Q: The target is a DUF1905 domain-containing protein from Alphaproteobacteria, and the binder is an 84-residue helical minibinder.

Target sequence: MKGRSALPLVETLTHTGPLWRWTGESGSGTWHFLTIDGEAGEALSGTAVMRKLEGTSRGFGSIKVKARIGESAFATSVFPSRSGNGWLLPIKAAVRKAEGLAEGDIVEVMLEF

Starting binder sequence: KKKKIKKKLKKKFSLKNKKNLKKYFKPMLIIMLGPDAVTDKEYEKLYKKFSKNDEDVIEDLEDFMDARIDDLADEIEEEEEEEQ

Here is the predicted structure of the unmutated complex.
């Protein structure tokens, strides 16, 4: 194996995509998400497979992440998305206001998991 | 201010209340699987499976609900600021 013994190096995966809004039936509410697909989505899926093999998978197969958008850092879970072929990252109002985000905006997020 | 609003909302939408739990389980499934992938029959089957105290599923729903509560608290705070 080559120089992969550099254990302190923590890889931060970056994803860019549109912020989208989901509104449920009356009384259930509204959520805002980024869909994490592409390379970051594949990394999340690989992590999910490894955790399932290790017996450490949780709930609906969610993965806890640390996320950063601009200057906002937050911890949450990403949820597997069958319909979107990726992972759903909820984006709270506090983050959207701090970073000036609206539905339809193209957002860059950095993820650690 | 927002912290107080969020604290009240967390009590109101507590997942210890089975009514809340059942109400928000379906939107989570629809978001994850798509609206056409979950029949009423499949929803009830999955909810019965969940109701056997799968704590990881409850924890996932809590993270899902935190995003909802944060959005609602922000809306209430904005309304209060506009009213002066």
């Amino acid at each position: 194996m080559k120089g992969r013994s550099a254990l302190p190096l923590v890889e931060t995966l970056t994803h860019t995509g549109p912020l989208w809004r989901w509104t449920g039936e009356s009384g259930s509410g509204t959520w805002h998400f980024l869909t994490i697909d592409g390379e970051a989505g594949e990394a999340l899926s690989g992590t999910a497979v490894m955790r399932k093999l290790e017996g450490t998978s949780r709930g609906f197969g969610s993965i806890k992440v640390k996320a950063r958008i601009g200057e906002s850092a937050f911890a949450t879970s990403v949820f597997p998305s069958r319909s979107g072929n990726g992972w759903l990252l909820p984006i709270k109002a506090a983050v959207r206001k701090a970073e000036g985000l609206a539905e339809g905006d193209i957002v860059e997020v950095m993820l650690e998991f | 201010k927002k912290k107080k609003i969020k604290k009240k909302l967390k009590k109101k939408f507590s997942l210890k209340n089975k009514k809340n739990l059942k109400k928000y389980f379906k939107p989570m499934l629809i978001i994850m699987l798509g609206p056409d992938a979950v029949t009423d029959k499949e929803y009830e089957k999955l909810y019965k499976k969940f109701s056997k105290n799968d704590e990881d599923v409850i924890e996932d729903l809590e993270d899902f609900m935190d995003a909802r509560i944060d959005d609602l608290a922000d809306e209430i705070e904005e309304e209060e600021e506009e009213e002066q």

What does the site look like?

A: The target offers an aromatic patch of W22, W31, F33, F60 and F79, a loop running from S57 to S62, and the positively charged R58, K64, K92, R96 and K97. The binder's helix 2 covers much of the patch, while its acidic helix 4 crosses the patch and reaches the charges. All structures and binding outcomes here are computed predictions, and none has been measured.

Q: What do E59Q, R68T and D70Y do in the binder's helix 4?

A: Predicted affinity decreases. Q59 loses the salt bridge to target R58, and Y70 loses hydrogen bonds to the backbone of target A93 and A94, though T68 gains one to target W31. No single mutation can be blamed, and the starting design remains the running best.

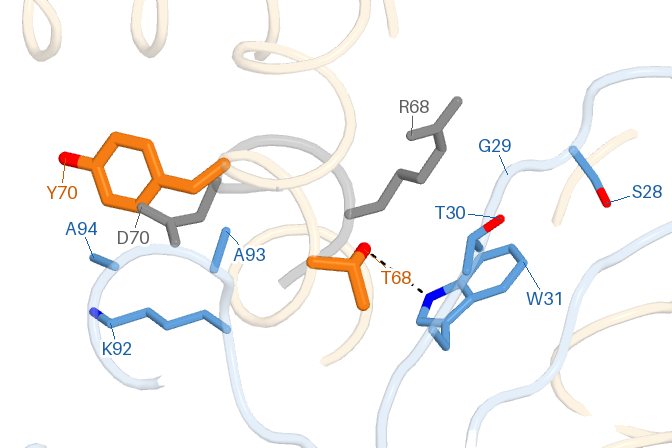
R68T and D70Y near target W31, K92, A93 and A94, with old side chains gray, new ones orange and target residues blue. Throughout, dashed lines are the polar contacts of just the one model drawn; the discussion ignores those that don't recur across predictions.

Q: And E59A alone?

A: Predicted affinity is about the same. Alanine gives up the salt bridge to target R58, which suggests that this pairing contributes little.

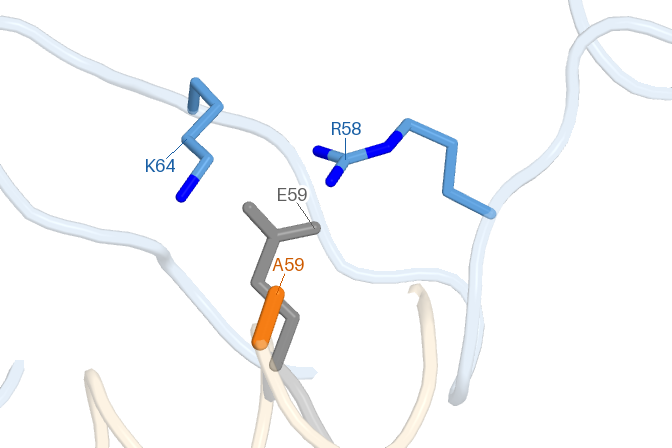
E59A beside target R58 and K64.

Q: How about D71E, further along helix 4?

A: The modelled interaction is essentially unchanged. The longer acid keeps the hydrogen bond to target H32 and the salt bridge to R96, apparently enough despite losing the bond to the target's A93 backbone.

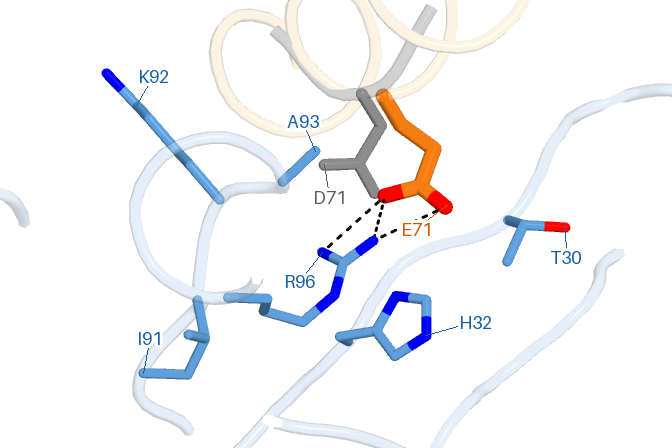
D71E with target H32, A93 and R96.

Q: What does D63W do in the same helix?

A: It is expected to hurt. Aspartate pairs with target K64 and hydrogen-bonds to S77, whereas tryptophan only rests against target T76 and S77. Bulk seems a poor substitute for those polar bonds.

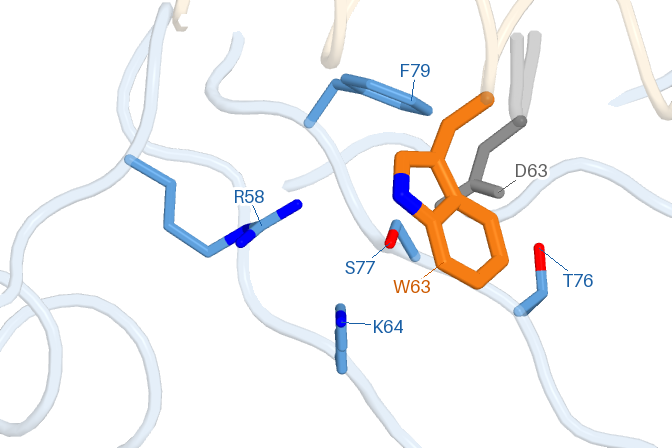
D63W near target K64, T76 and S77.

Q: What about Y24K and L29R in helix 2, with E59K?

A: Predicted affinity is lower. The complex cannot be modelled confidently, so the new contacts are unknown. Y24 originally touches target S28, and L29 touches target F60. Adding positive charges near an already basic site may be unfavorable, but the mutations cannot be separated.

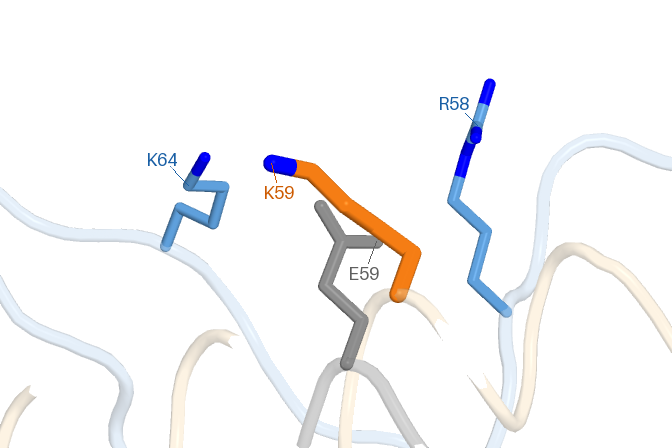
E59K with target R58 and K64.

Q: What happens with E59S?

A: Predicted affinity hardly moves. Serine trades the salt bridge with target R58 for a hydrogen bond to target K64, another sign of a tolerant position.

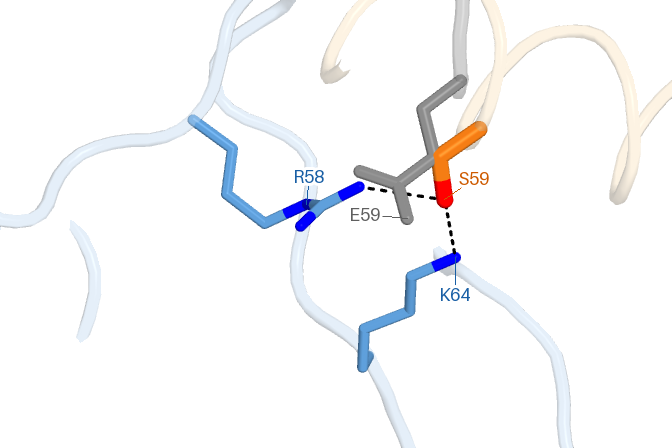
E59S alongside target R58 and K64.

Q: And K2Y, L21I and E42K, spread across helices 1 to 3?

A: The modelled interaction stays about as strong. K2 only grazes target A94, and none of the replacements makes a lasting contact, so these positions probably matter little to the interface.

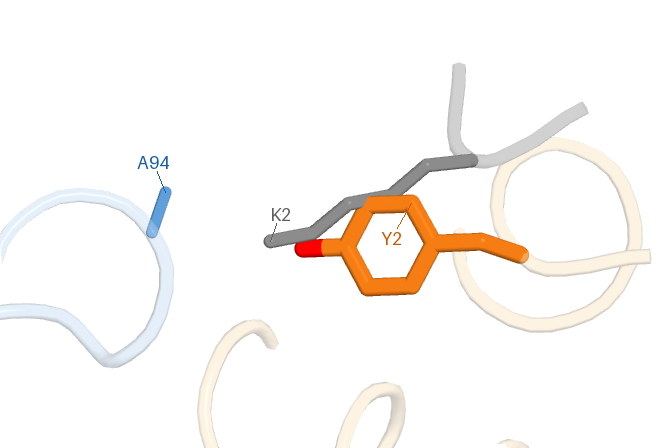
K2Y with target A94.

Q: What does D60E do in helix 4?

A: Predicted affinity increases. Aspartate forms a salt bridge with target R58 and hydrogen-bonds to target S62 and the F60 backbone. Glutamate drops that bridge but bonds to the backbone all along target G59 to S62. Its extra carbon probably lets the carboxylate settle among the loop's backbone amides. This design becomes the running best.

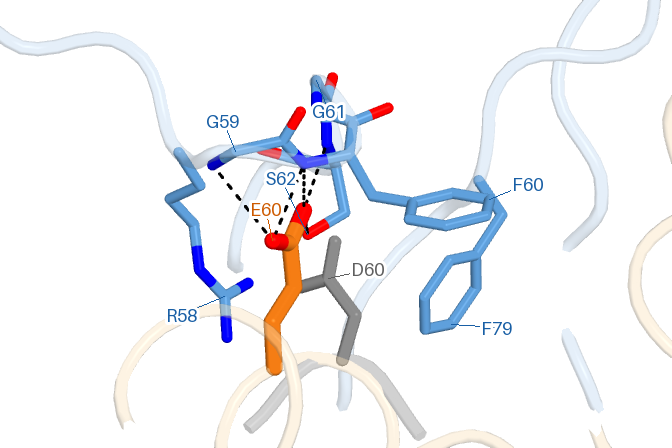
D60E at the target loop from R58 to S62.

Q: How do Y24A, M28L and L33Y fare in helix 2?

A: The modelled interaction gets stronger. M28 only brushes target W31 in the running best, while L28 nestles against target F60 and F79. Y33 keeps leucine's contact with target R82, and A24 lets go of target S28. Better hydrophobic packing is a plausible cause, though no mutation is isolated. All three join the running best.

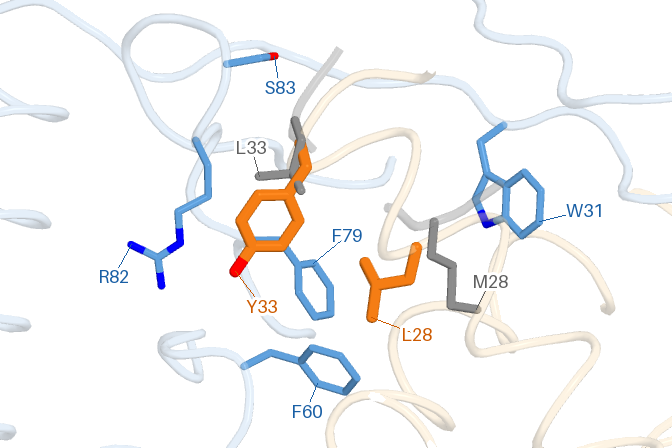
L33Y and M28L near target F60, F79 and R82.

Q: What about P27E in that helix?

A: Predicted affinity is about level. Proline touches target W22, S28 and W31. Glutamate keeps W31, loses W22 and hydrogen-bonds to S28, apparently an even trade.

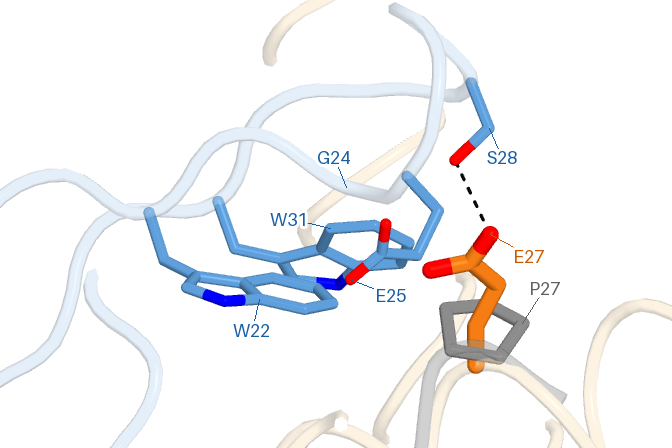
P27E among target W22, S28 and W31.

Q: And M65R in helix 4?

A: Predicted affinity decreases sharply. Methionine lies against target W31, but arginine finds no stable partner, and binder D66 loses its salt bridge to target K92. A nonpolar side chain seems to suit this spot beside the ring.

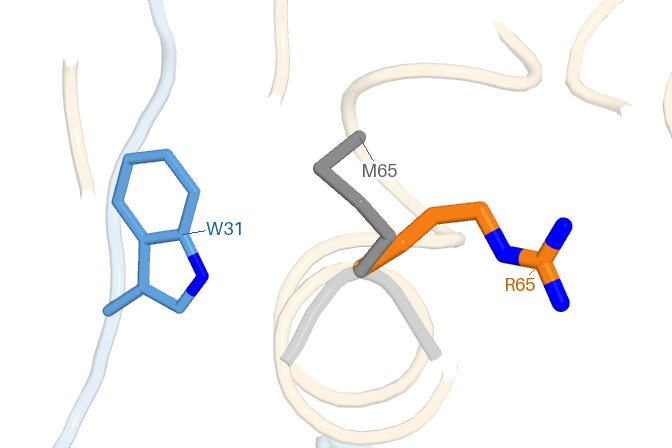
M65R next to target W31.

Q: What does its neighbor F64K do?

A: It is expected to hurt badly. Phenylalanine sits against target W31 and F79, and its backbone hydrogen-bonds to W31. Lysine yields no reliable model of the complex, plausibly because it puts a charge into the aromatic patch.

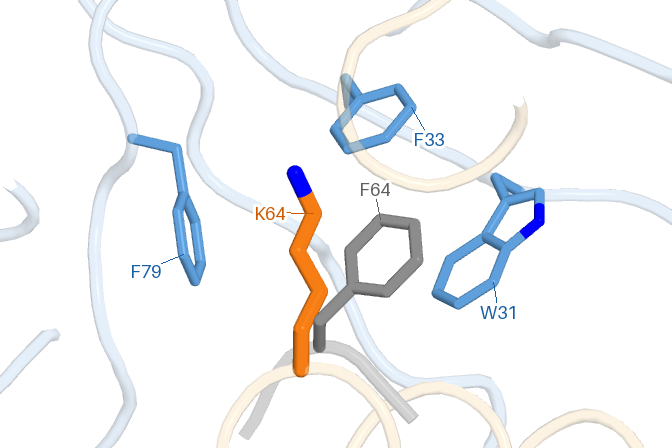
F64K with target W31, F33 and F79.

Q: How does E59R fare?

A: Predicted affinity shows no real change. Reversing the charge removes the salt bridges that E59 makes with target R58 and K64 in the running best, so both appear dispensable.

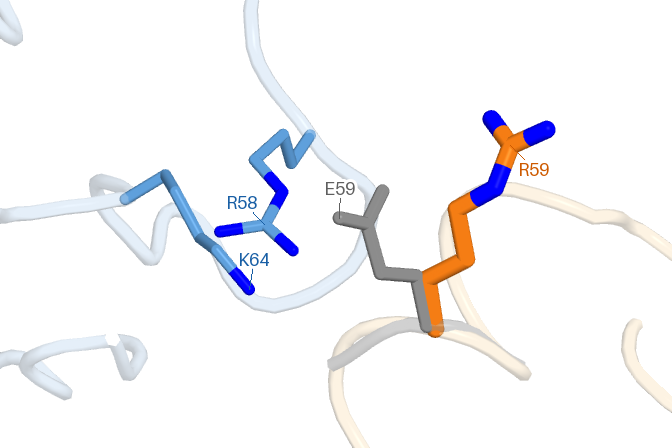
E59R near target R58 and K64.

Q: What about Y33S in helix 2, with F64L and E78L in helix 4?

A: The modelled interaction gets much weaker. S33 scarcely reaches target R82, and L78 loses the salt bridge to target K97. L64 keeps its backbone bond and target F79, but its side chain shifts from target W31 toward F33 and P90. Any of these could contribute.

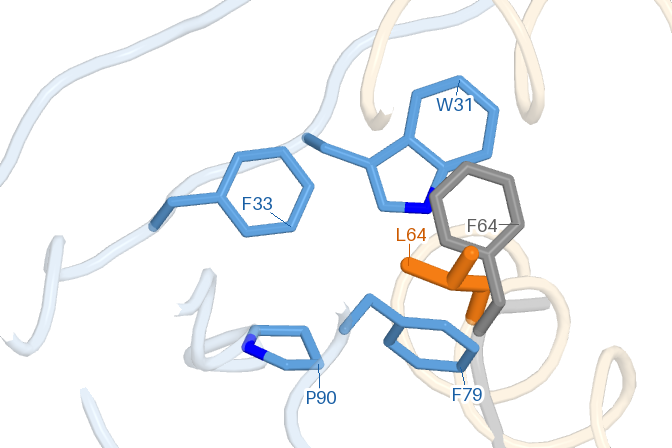
F64L among target W31, F33, F79 and P90.

Q: And E59D?

A: It is expected neither to help nor to hurt. The shorter acid keeps both salt bridges, to target R58 and K64.

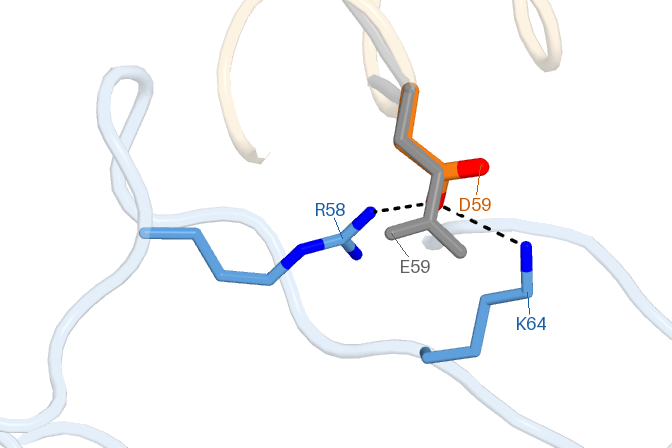
E59D with target R58 and K64.

Q: What comes of D56I, A67M and D71Y in helix 4?

A: Predicted affinity is much lower. I56 still touches target R58, and M67 extends alanine's contact with target K92 to W31, P90 and I91. Y71 loses the salt bridge to target R96 and the bond to the A93 backbone. That loss or crowding by methionine may be responsible.

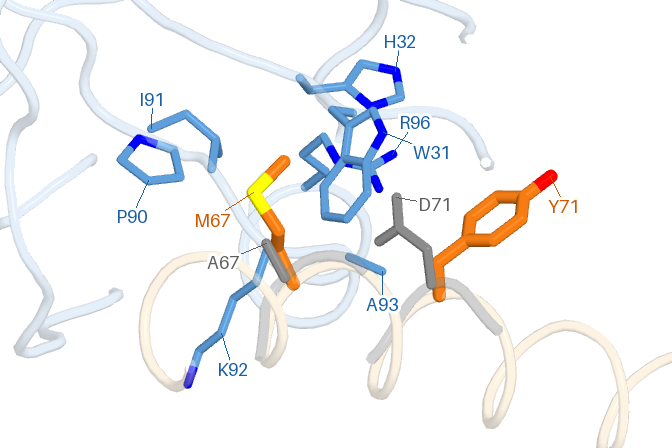
A67M and D71Y near target W31, K92, A93 and R96.

Q: What does P27T do in helix 2?

A: It is expected to help. Threonine keeps target W22 and W31 but leaves S28, while binder I31 regains target W31 and loses other contacts. The contacts do not clearly explain the gain. P27T is carried into the running best.

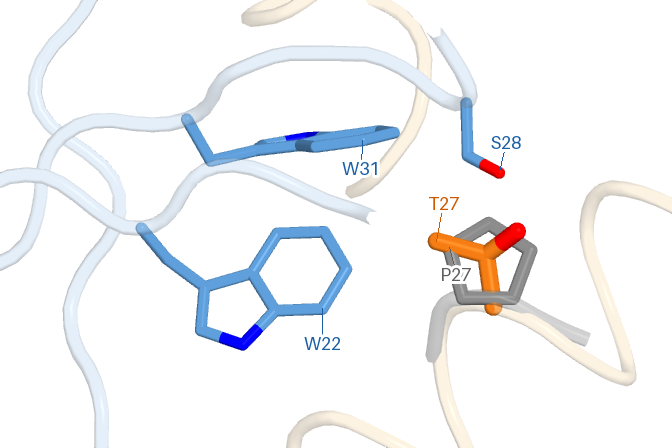
P27T beside target W22, S28 and W31.

Q: How about D74G in helix 4?

A: The modelled interaction gets weaker. Glycine loses aspartate's contact with target A93 and its salt bridge to K97, and binder E78 loses its own bridge to that lysine. Glycine may also loosen the helix.

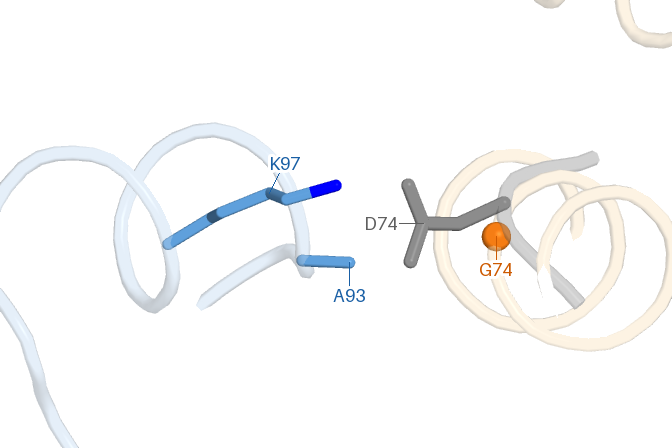
D74G with target A93 and K97.

Q: And E59D, F64Y and R68K together?

A: Predicted affinity decreases greatly. D59 pairs only with target R58, Y64 retains target W31 and F79, and K68 keeps W31 while swapping target G29 for a bond to the S28 backbone. Binder M65 loses target W31. Since E59D alone is neutral in an earlier design, suspicion falls on the other two, though the contacts do not single out either.

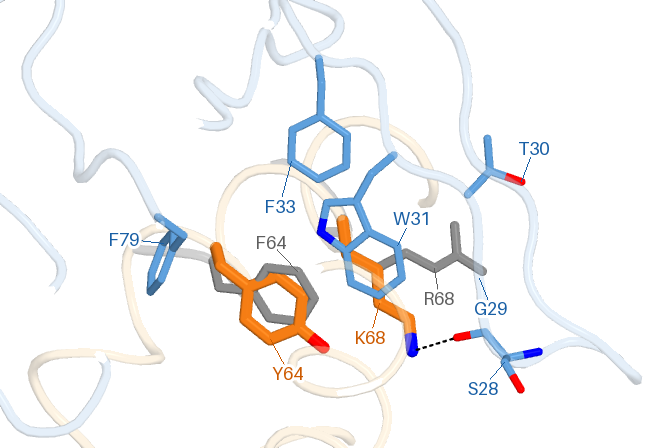
R68K and F64Y near target S28, W31 and F79.

Q: Which design is best overall?

A: The one carrying Y24A, P27T, M28L, L33Y and D60E. Its predicted affinity is far higher than the starting design's, and its interface is modelled with confidence.

Final binder sequence: KKKKIKKKLKKKFSLKNKKNLKKAFKTLLIIMYGPDAVTDKEYEKLYKKFSKNDEDVIEELEDFMDARIDDLADEIEEEEEEEQ

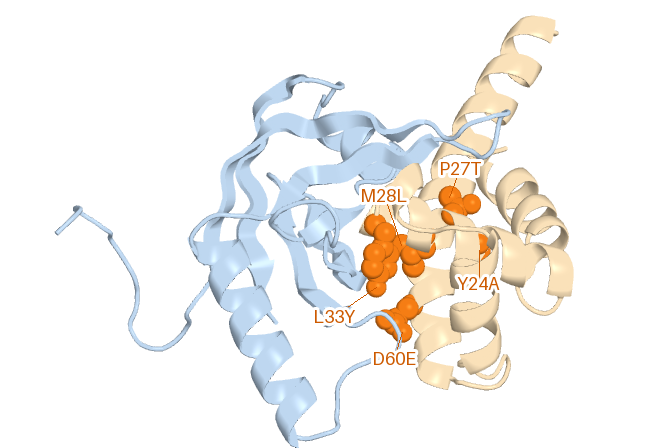
The whole final complex, with the target pale blue, the binder pale orange and side chains that differ from the start as orange spheres.

Q: What does this target want from a binder?

A: The predictions favor a hydrophobic center over the target's aromatic patch. Binder F64 and M65 cover target W31, while F25, L28, L29, I31 and M32 provide further nonpolar packing. Threonine is preferred at binder position 27, and Y33 belongs to a favorable combination.

Around that center, they favor well-placed acids: binder E60 for the backbone of the target's G59 to S62 loop, D63 for target K64 and S77, either acid at 71 for target H32 and R96, and D74 for target K97. Not every salt bridge matters, since binder position 59 accepts small, acidic and basic side chains.

They argue against positive charges at binder positions 64 and 65, tryptophan at 63 and glycine at 74. Designs with leucine or tyrosine at 64, or tyrosine at 70 or 71, also have lower predicted affinity, though each includes other mutations.